The target is 3-deoxy-manno-octulosonate cytidylyltransferase from Pseudomonadota.

Target sequence: MANIHIVIPARLKSTRLPNKMLADIAGKPMIQRVYEQVTKSKFDSIIIATDSQKIKDIAKSFGAKVVLTRDDHQSGTDRIAEAVTKLGFADEDIVVNVQGDEPLIPIENIEQAAQLLIDKSEAVVSTLCEKITDVEDIYNPNNVKVVFDKNNYALYFSRASIPFERGFSEKEQINISEFFRHIGIYAYRVAFLKHYAELTVSPIEKYEALEQLKVLYNGYKIAIEQSAKSTPAGVDTLQDLEKVRKLFNV

Starting minibinder sequence: MFEGLTKEEKEYLLEKYKEYVSYVLSNAEFIAKNGLSDDGELTYTMEEIYEMFLEEVDENLEKFKNQ

Here is the predicted structure of the unmutated complex.
Amino acid sequence: MANIHIVIPARLKSTRLPNKMLADIAGKPMIQRVYEQVTKSKFDSIIIATDSQKIKDIAKSFGAKVVLTRDDHQSGTDRIAEAVTKLGFADEDIVVNVQGDEPLIPIENIEQAAQLLIDKSEAVVSTLCEKITDVEDIYNPNNVKVVFDKNNYALYFSRASIPFERGFSEKEQINISEFFRHIGIYAYRVAFLKHYAELTVSPIEKYEALEQLKVLYNGYKIAIEQSAKSTPAGVDTLQDLEKVRKLFNV
Amino acid sequence: MFEGLTKEEKEYLLEKYKEYVSYVLSNAEFIAKNGLSDDGELTYTMEEIYEMFLEEVDENLEKFKNQ
């Protein structure tokens, strides 16, 4: 019997917004807003994984279960892998990675990522996508494009415009109906996470700066489907924070 | 870095720097007032804030030029 766990990685140091996880959003720190959003649905557990005793103390003050992880992780995935090992989650269990800077993440998308991995027994990871509706977004390298097969397995992720649409000389002529943007929510099998650090580093992962390519490079399947809800942007810049603050203020 | 900038570009960066400093200081105050830290671990000197802002200068200038 597989359990579904939510793990919220929360690193103390951030590059663009100092102490972002503790930033004030209408009287509550950002990490608390994310936690409260996740608690709107029932999961078998909700864990904050942090490198900071301060974030741990704050998370405990609003009732969250929290685990300390090393401060030298290069990715949130590695932090989550340490957390599941420390917590002794069963190999058959599923973990959904919910970012600590996404206070507006739709619960439906979290549930969808978990269910997709349950439904696709051959995949070790699941994620989501959405149709691209503005032709300029196809060529924006900050948008990750994904192509997938008829069985909802990802074929490739790229910052380049994929698929290539032959026969057009200008952007305005592109039929955008088959272009999908990756949404960076992931569910993982615990068994896979426990061995994640042992995966061969992919040169392609470094070219694209896309961690999920390591999964494909090592011959594993990623399940993917269109998200149930449009996913709001996470908080990365001061402008992002101001937008979220306005949504929480009455 | 600021050599070669127009007066308007310098004024824009100064405004953005003030906003950045205001965020960092108000966040530290929020943390302190809510009992989330009392040891200064989560604060920065003005020199540190300036250095962190310098990492954002190119992006801020690009936003100004595209207004």

Every structure and every effect on binding described here comes from computation, and none has been measured in an experiment.

## Mutant 1: Y23T/K63A

Making Y23T/K63A in the starting binder is predicted to diminish binding sharply. Y23, on the binder's first helix, lies against target L17, P18, A23, L238 and L241 and hydrogen-bonds to the backbone of P18. K63, on the second helix, only grazes target Q239. The mutant cannot be placed reliably on the target, so its contacts are unknown. Threonine is probably too short to fill the tyrosine's place, although the two changes are not separated here.

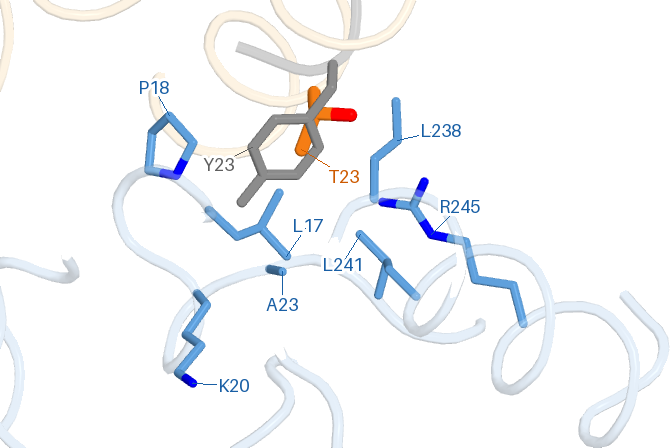
Y23T near target L17, P18, A23, L238 and L241, with the old side chain gray, the new one orange and target residues blue. In every panel, a dashed line is a polar contact in that particular model; the text counts only contacts that most of the models share.

## Mutant 2: F30I/D39I

The pair F30I/D39I is predicted to diminish binding. In the starting binder, F30 on the first helix covers target D24, G27, K28 and P29, while D39, in the loop between the helices, forms a salt bridge with target K54. Isoleucine offers neither a flat ring nor a charge. Either loss could matter, and the modelled complex is too uncertain to tell them apart.

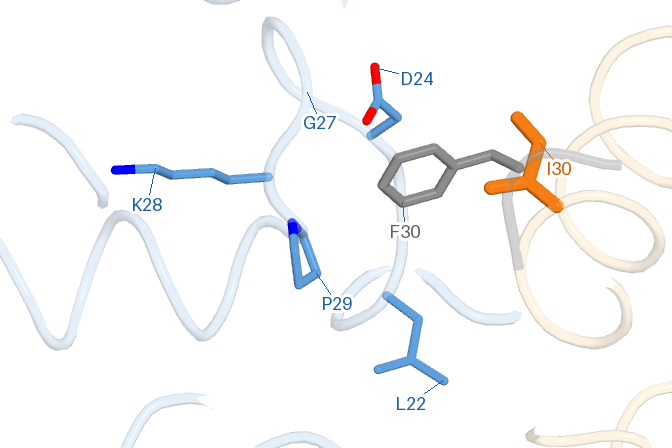
F30I beside target D24, G27, K28 and P29.

## Mutant 3: Y23M/M52W

With Y23M/M52W, predicted binding diminishes. Both original residues touch target P18, with M52 reaching it from the binder's second helix. No dependable arrangement emerges for the mutant. Methionine keeps position 23 hydrophobic but gives up the ring and hydroxyl, and tryptophan may be too bulky at position 52, so both changes are suspects.

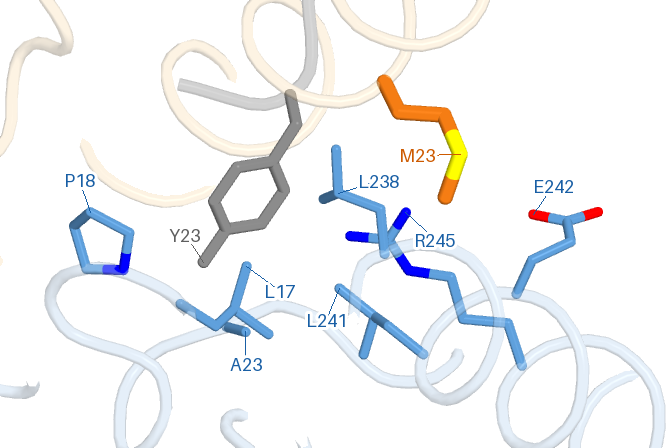
Y23M among target L17, P18, A23, L238 and L241.

## Mutant 4: F30H/S37I

Combining F30H/S37I is expected to diminish binding. Binder F30 rests on the target loop from D24 to P29, and binder S37 sits against target K54. Where their replacements would lie is unclear. Histidine's smaller, more polar ring may cover that loop less well, and a branched hydrophobic residue at position 37 may be a poor neighbor for lysine.

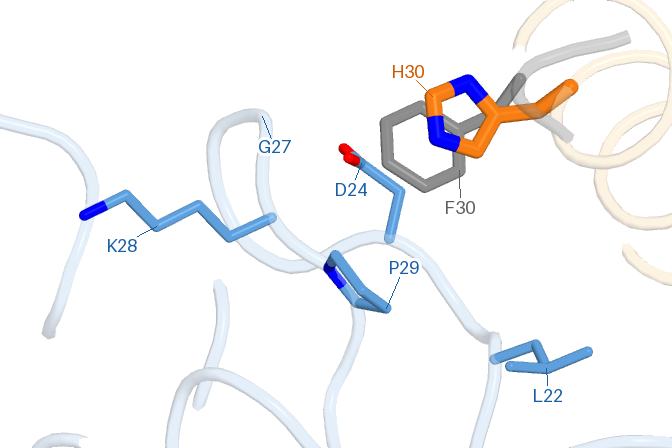
F30H with target L22, D24, G27, K28 and P29.

## Mutant 5: Y20V/N27F

For Y20V/N27F, the prediction is greatly diminished binding. Both positions are on the binder's first helix, where Y20 leans on target P18 and N27 lightly brushes target P18, N19, L22, A23 and D24. The mutant has no trustworthy placement. Valine may fall short of the proline, while phenylalanine may crowd a space that accommodates asparagine.

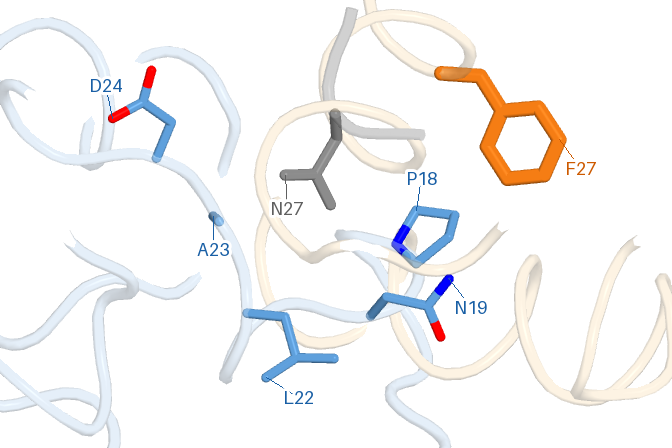
N27F laid onto the earlier design's pose, near target P18, N19, L22, A23 and D24.

## Mutant 6: Y23Q

On its own, Y23Q is predicted to diminish binding, so the starting sequence remains the best design so far. Glutamine can form hydrogen bonds, but it lacks the broad ring with which binder Y23 spans the target's P18 loop and the helix carrying L238 and L241. Its own contacts are unresolved. This single change suggests that losing the tyrosine also contributes to the results for mutants 1 and 3.

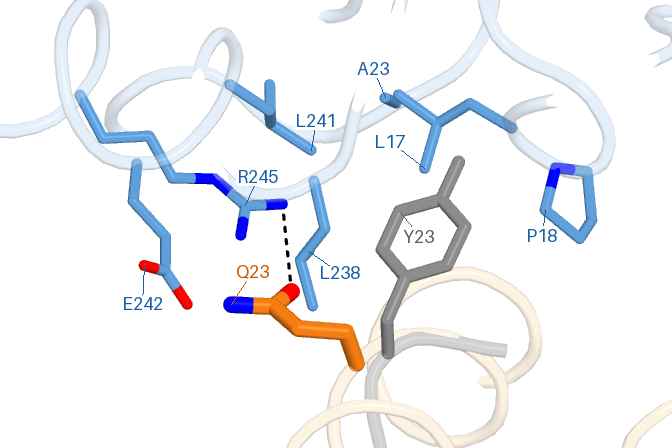
Y23Q alongside target L17, P18, A23, L238 and L241.

## Mutant 7: Y44F/N60Y

The pair Y44F/N60Y is predicted to boost binding, and both changes are carried forward in the best design so far. In the binder's loop, F44 lies against target P18 and N19 just as tyrosine does, so the hydroxyl appears dispensable. Position 60, on the second helix, has no consistent target contact before or after.

Elsewhere, binder Y20 gains a hydrogen bond to the backbone of target T15, and binder E56 also hydrogen-bonds to T15. A small adjustment in how the binder sits could explain the gain, but neither change can be credited alone.

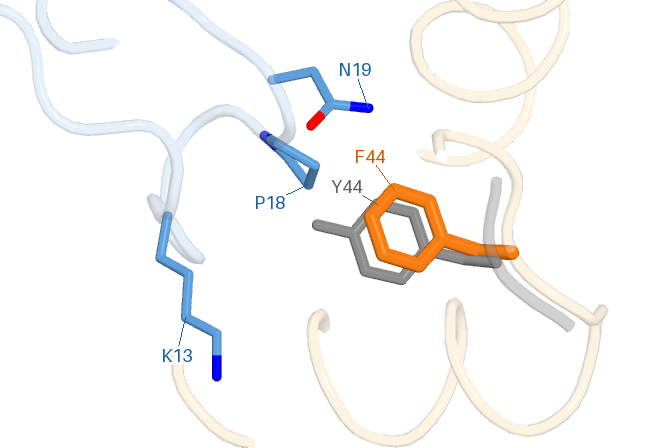
Y44F next to target K13, P18 and N19.

## Mutant 8: F44E

Introducing F44E diminishes predicted binding severely. The binder loses the ring that covers target P18 and N19, and the calculation yields no convincing complex. Tyrosine and phenylalanine both make this contact, which suggests that the site favors an aromatic face. Glutamate offers less nonpolar surface, and its charge is costly to shield from water.

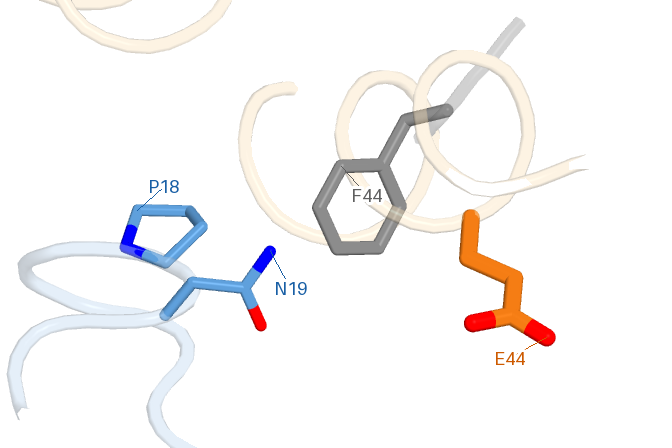
F44E superimposed on the earlier design's pose, with target P18 and N19.

## Mutant 9: E19R

The charge reversal E19R is predicted to diminish binding strongly. E19, on the binder's first helix, makes only glancing contact with target L238, and the mutant's position on the target is uncertain. The contacts do not explain so large an effect. Altered electrostatics, within the binder or between the proteins, is one possibility.

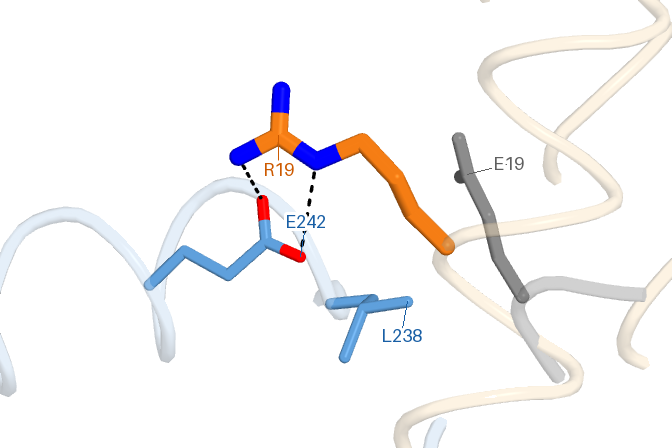
E19R near target L238 and E242.

## Mutant 10: N27F

When N27F is made alone, computed binding is greatly diminished. In the best design so far, binder N27 hydrogen-bonds to the backbone of target D24. A phenylalanine side chain cannot make that bond and probably needs more room, though no reliable structure is available to show a clash. This change could therefore account for much of the loss in mutant 5.

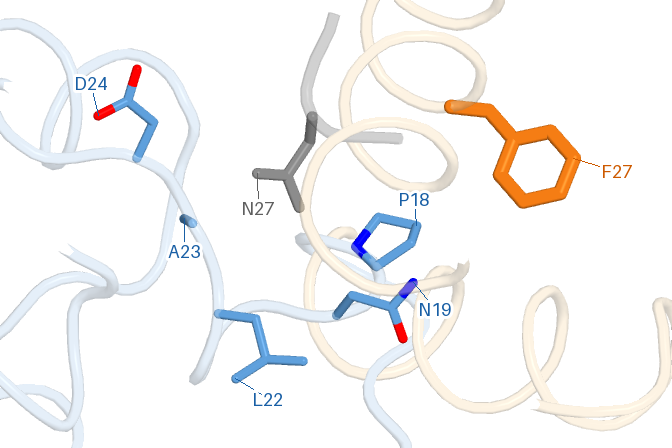
N27F overlaid on the earlier design's pose, beside target P18, N19, L22, A23 and D24.

## Mutant 11: I31V

Shortening a first-helix side chain with I31V is predicted to diminish binding. Both isoleucine and valine touch target L22, so the contact partner stays the same. Valine has one carbon fewer and presumably fits less snugly against the leucine. A hydrophobic contact can persist while becoming less complete.

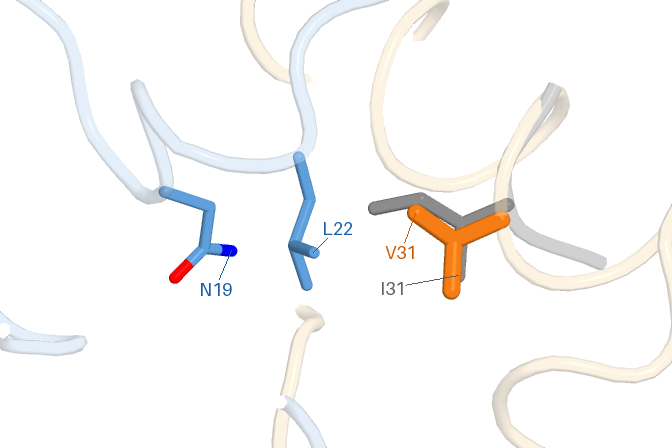
I31V with target N19 and L22.

## Mutant 12: L36W/E41S

Together, the loop changes L36W/E41S are predicted to boost binding greatly, making this the best design so far. Where binder L36 touches target P29 and I58, W36 also reaches L22, and its backbone hydrogen-bonds to target K54. Meanwhile, binder E41 gives up its packing and salt bridge with K54, which serine scarcely reaches.

The large indole plausibly fills this hydrophobic patch better than leucine does. Serine might also help by leaving K54 free to meet the binder's backbone, but neither change is tested alone.

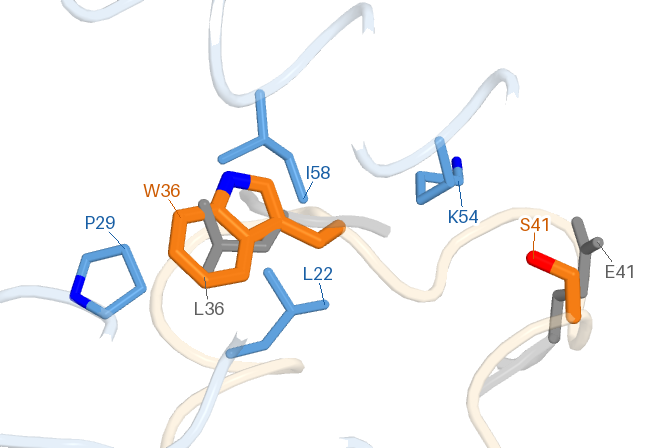
L36W/E41S around target L22, P29, K54 and I58.

## Mutant 13: F30I

As a single change, F30I is expected to diminish binding. The binder's phenylalanine extends across target D24, G27, K28 and P29, whereas isoleucine retains only D24. A flat ring seems better suited to lying along this loop, where glycine leaves the backbone accessible. Hydrophobicity alone appears insufficient.

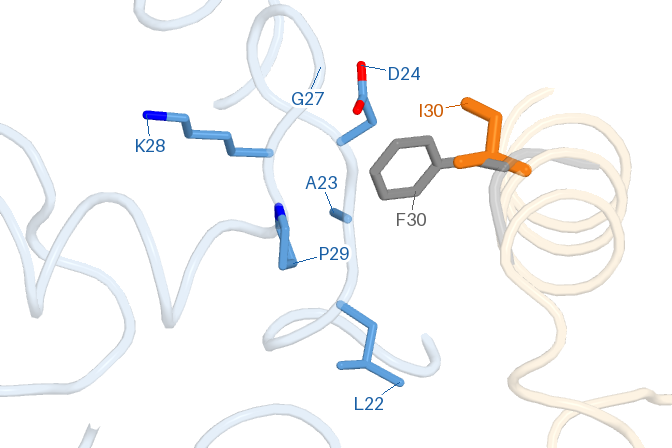
F30I facing target D24, G27, K28 and P29.

## Mutant 14: K63E

Reversing a second-helix charge with K63E is predicted to boost binding, and the change joins the best design so far. Binder K63 only skims target T237, but E63 forms a salt bridge with target R16. Binder Y60 now also lies against R16 and hydrogen-bonds to it.

In exchange, binder E56 loses its salt bridge with R16, and binder Y23 loses contact with target A23. The net gain probably comes from replacing a like charge near the arginine with an opposite one, together with the added support from Y60.

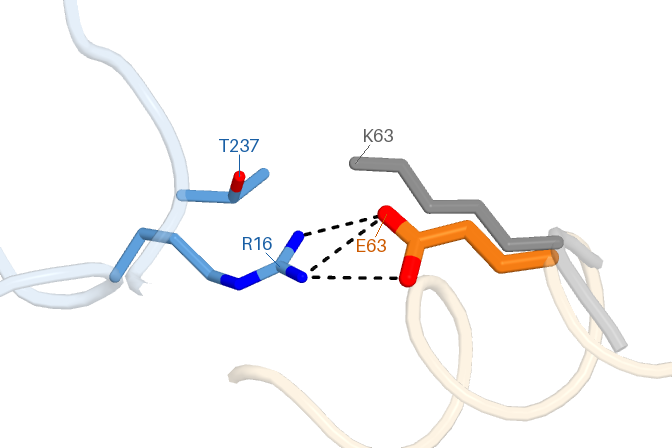
K63E with target R16 and T237.

## Mutant 15: F30L

With F30L, binding is predicted to diminish steeply. Like isoleucine, leucine keeps target D24 but loses G27, K28 and P29. Binder I31 also comes away from target L22, and a new salt bridge between binder D38 and target K54 evidently does not compensate. Both aliphatic replacements point to the importance of the ring's shape.

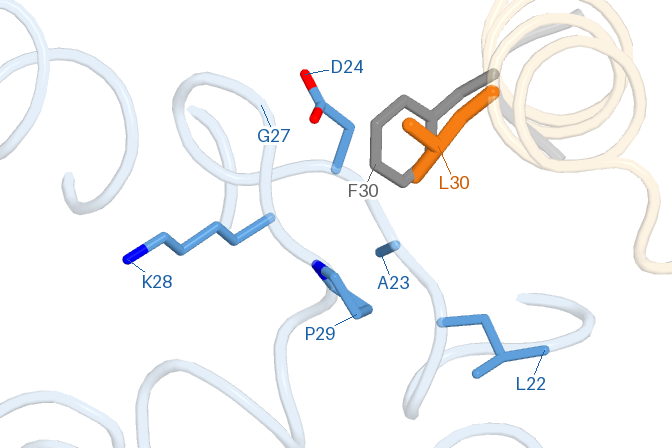
F30L near target L22, D24, G27, K28 and P29.

## Mutant 16: Y20E/E59R

The combination Y20E/E59R greatly diminishes predicted binding. Binder Y20 rests on target P18 and hydrogen-bonds to the T15 backbone, while binder E59 pairs with target R16. The new side chains cannot be located with confidence. Glutamate removes the ring at position 20, and arginine at position 59 would be expected to repel R16, but their shares of the loss are unknown.

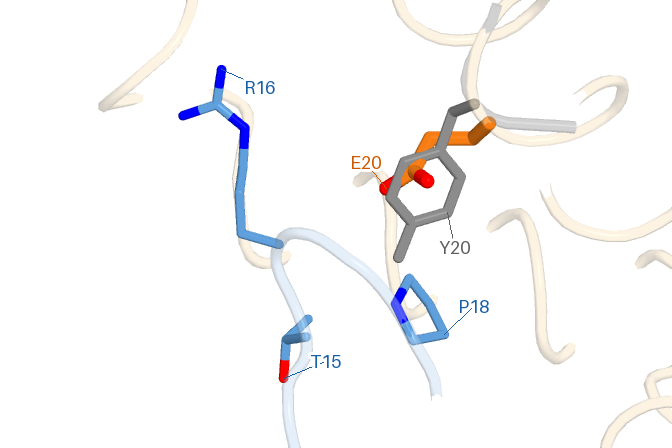
Y20E placed on the earlier design's pose, with target T15, R16 and P18.

## Mutant 17: D39E

Lengthening a loop side chain with D39E is predicted to diminish binding. Binder D39 forms a salt bridge with target K54, whereas E39 hardly meets it despite having the same charge. Binder Y23 regains contact with target A23, apparently without offsetting the loss. The extra methylene probably leaves the carboxylate poorly positioned for the lysine.

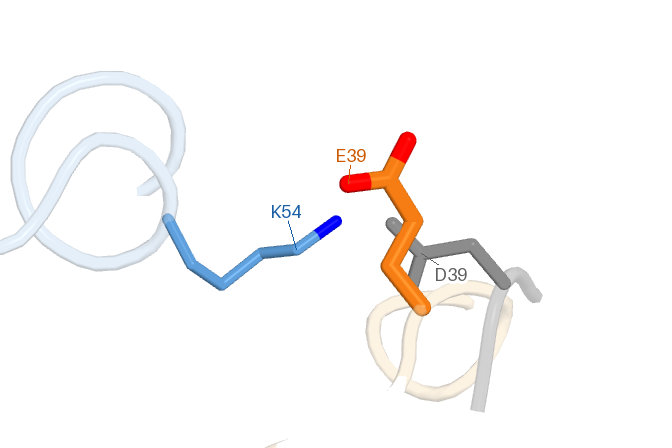
D39E beside target K54.

## Mutant 18: E55I

The change E55I is predicted to leave binding essentially unchanged and is not carried forward. From the binder's second helix, both glutamate and isoleucine lie against target T15. This contact seems to need only some side-chain surface, with little dependence on charge.

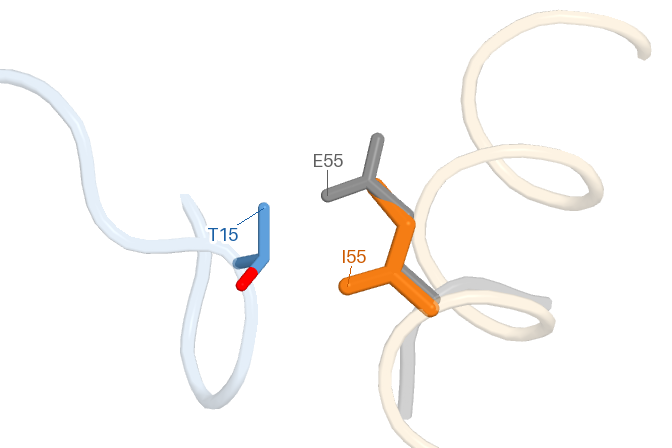
E55I next to target T15.

## The resulting design

The best design overall is mutant 14, which carries L36W/E41S/Y44F/N60Y/K63E. Together these changes are predicted to boost binding greatly over the start, and the interface is modelled with confidence.

Final sequence: MFEGLTKEEKEYLLEKYKEYVSYVLSNAEFIAKNGWSDDGSLTFTMEEIYEMFLEEVDEYLEEFKNQ

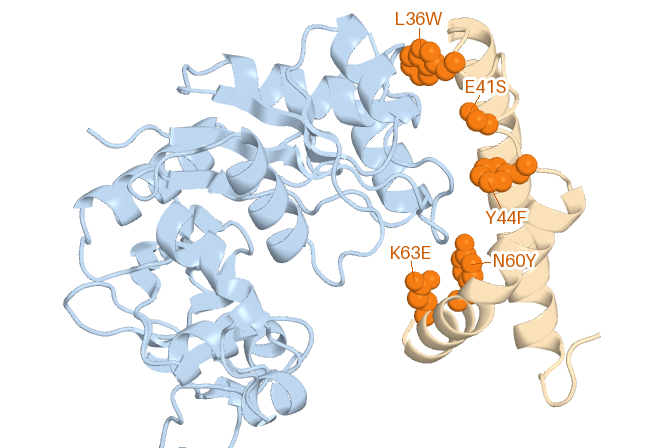
The whole final complex, with the target pale blue, the binder pale orange and side chains that differ from the start as orange spheres.

## What this target wants from a binder

The predictions favor an aromatic and hydrophobic enclosure for target P18, built from binder Y20, Y23, V24, F44 and M52. The tyrosines add hydrogen bonds to the target backbone, and the backbone of binder L42 bonds to target N19. On the neighboring target surface around L22, P29 and I58, the preferred binder residues are a flat phenylalanine at 30, isoleucine over valine at 31, and a large tryptophan at 36, tested only alongside S41.

The target's positive charges call for well-placed acids. Target K54 is best met by a short aspartate at binder position 39, and target R16 by glutamates at 59 and 63, with binder E56 and Y60 packed nearby. Binder position 55 accepts either glutamate or isoleucine.

The predictions argue against removing the binder's rings at 23, 30 or 44, putting a bulky ring at 27, or replacing E19 with arginine. Replacing Y20 or making position 59 positive also looks unfavorable, although that evidence comes only from paired changes.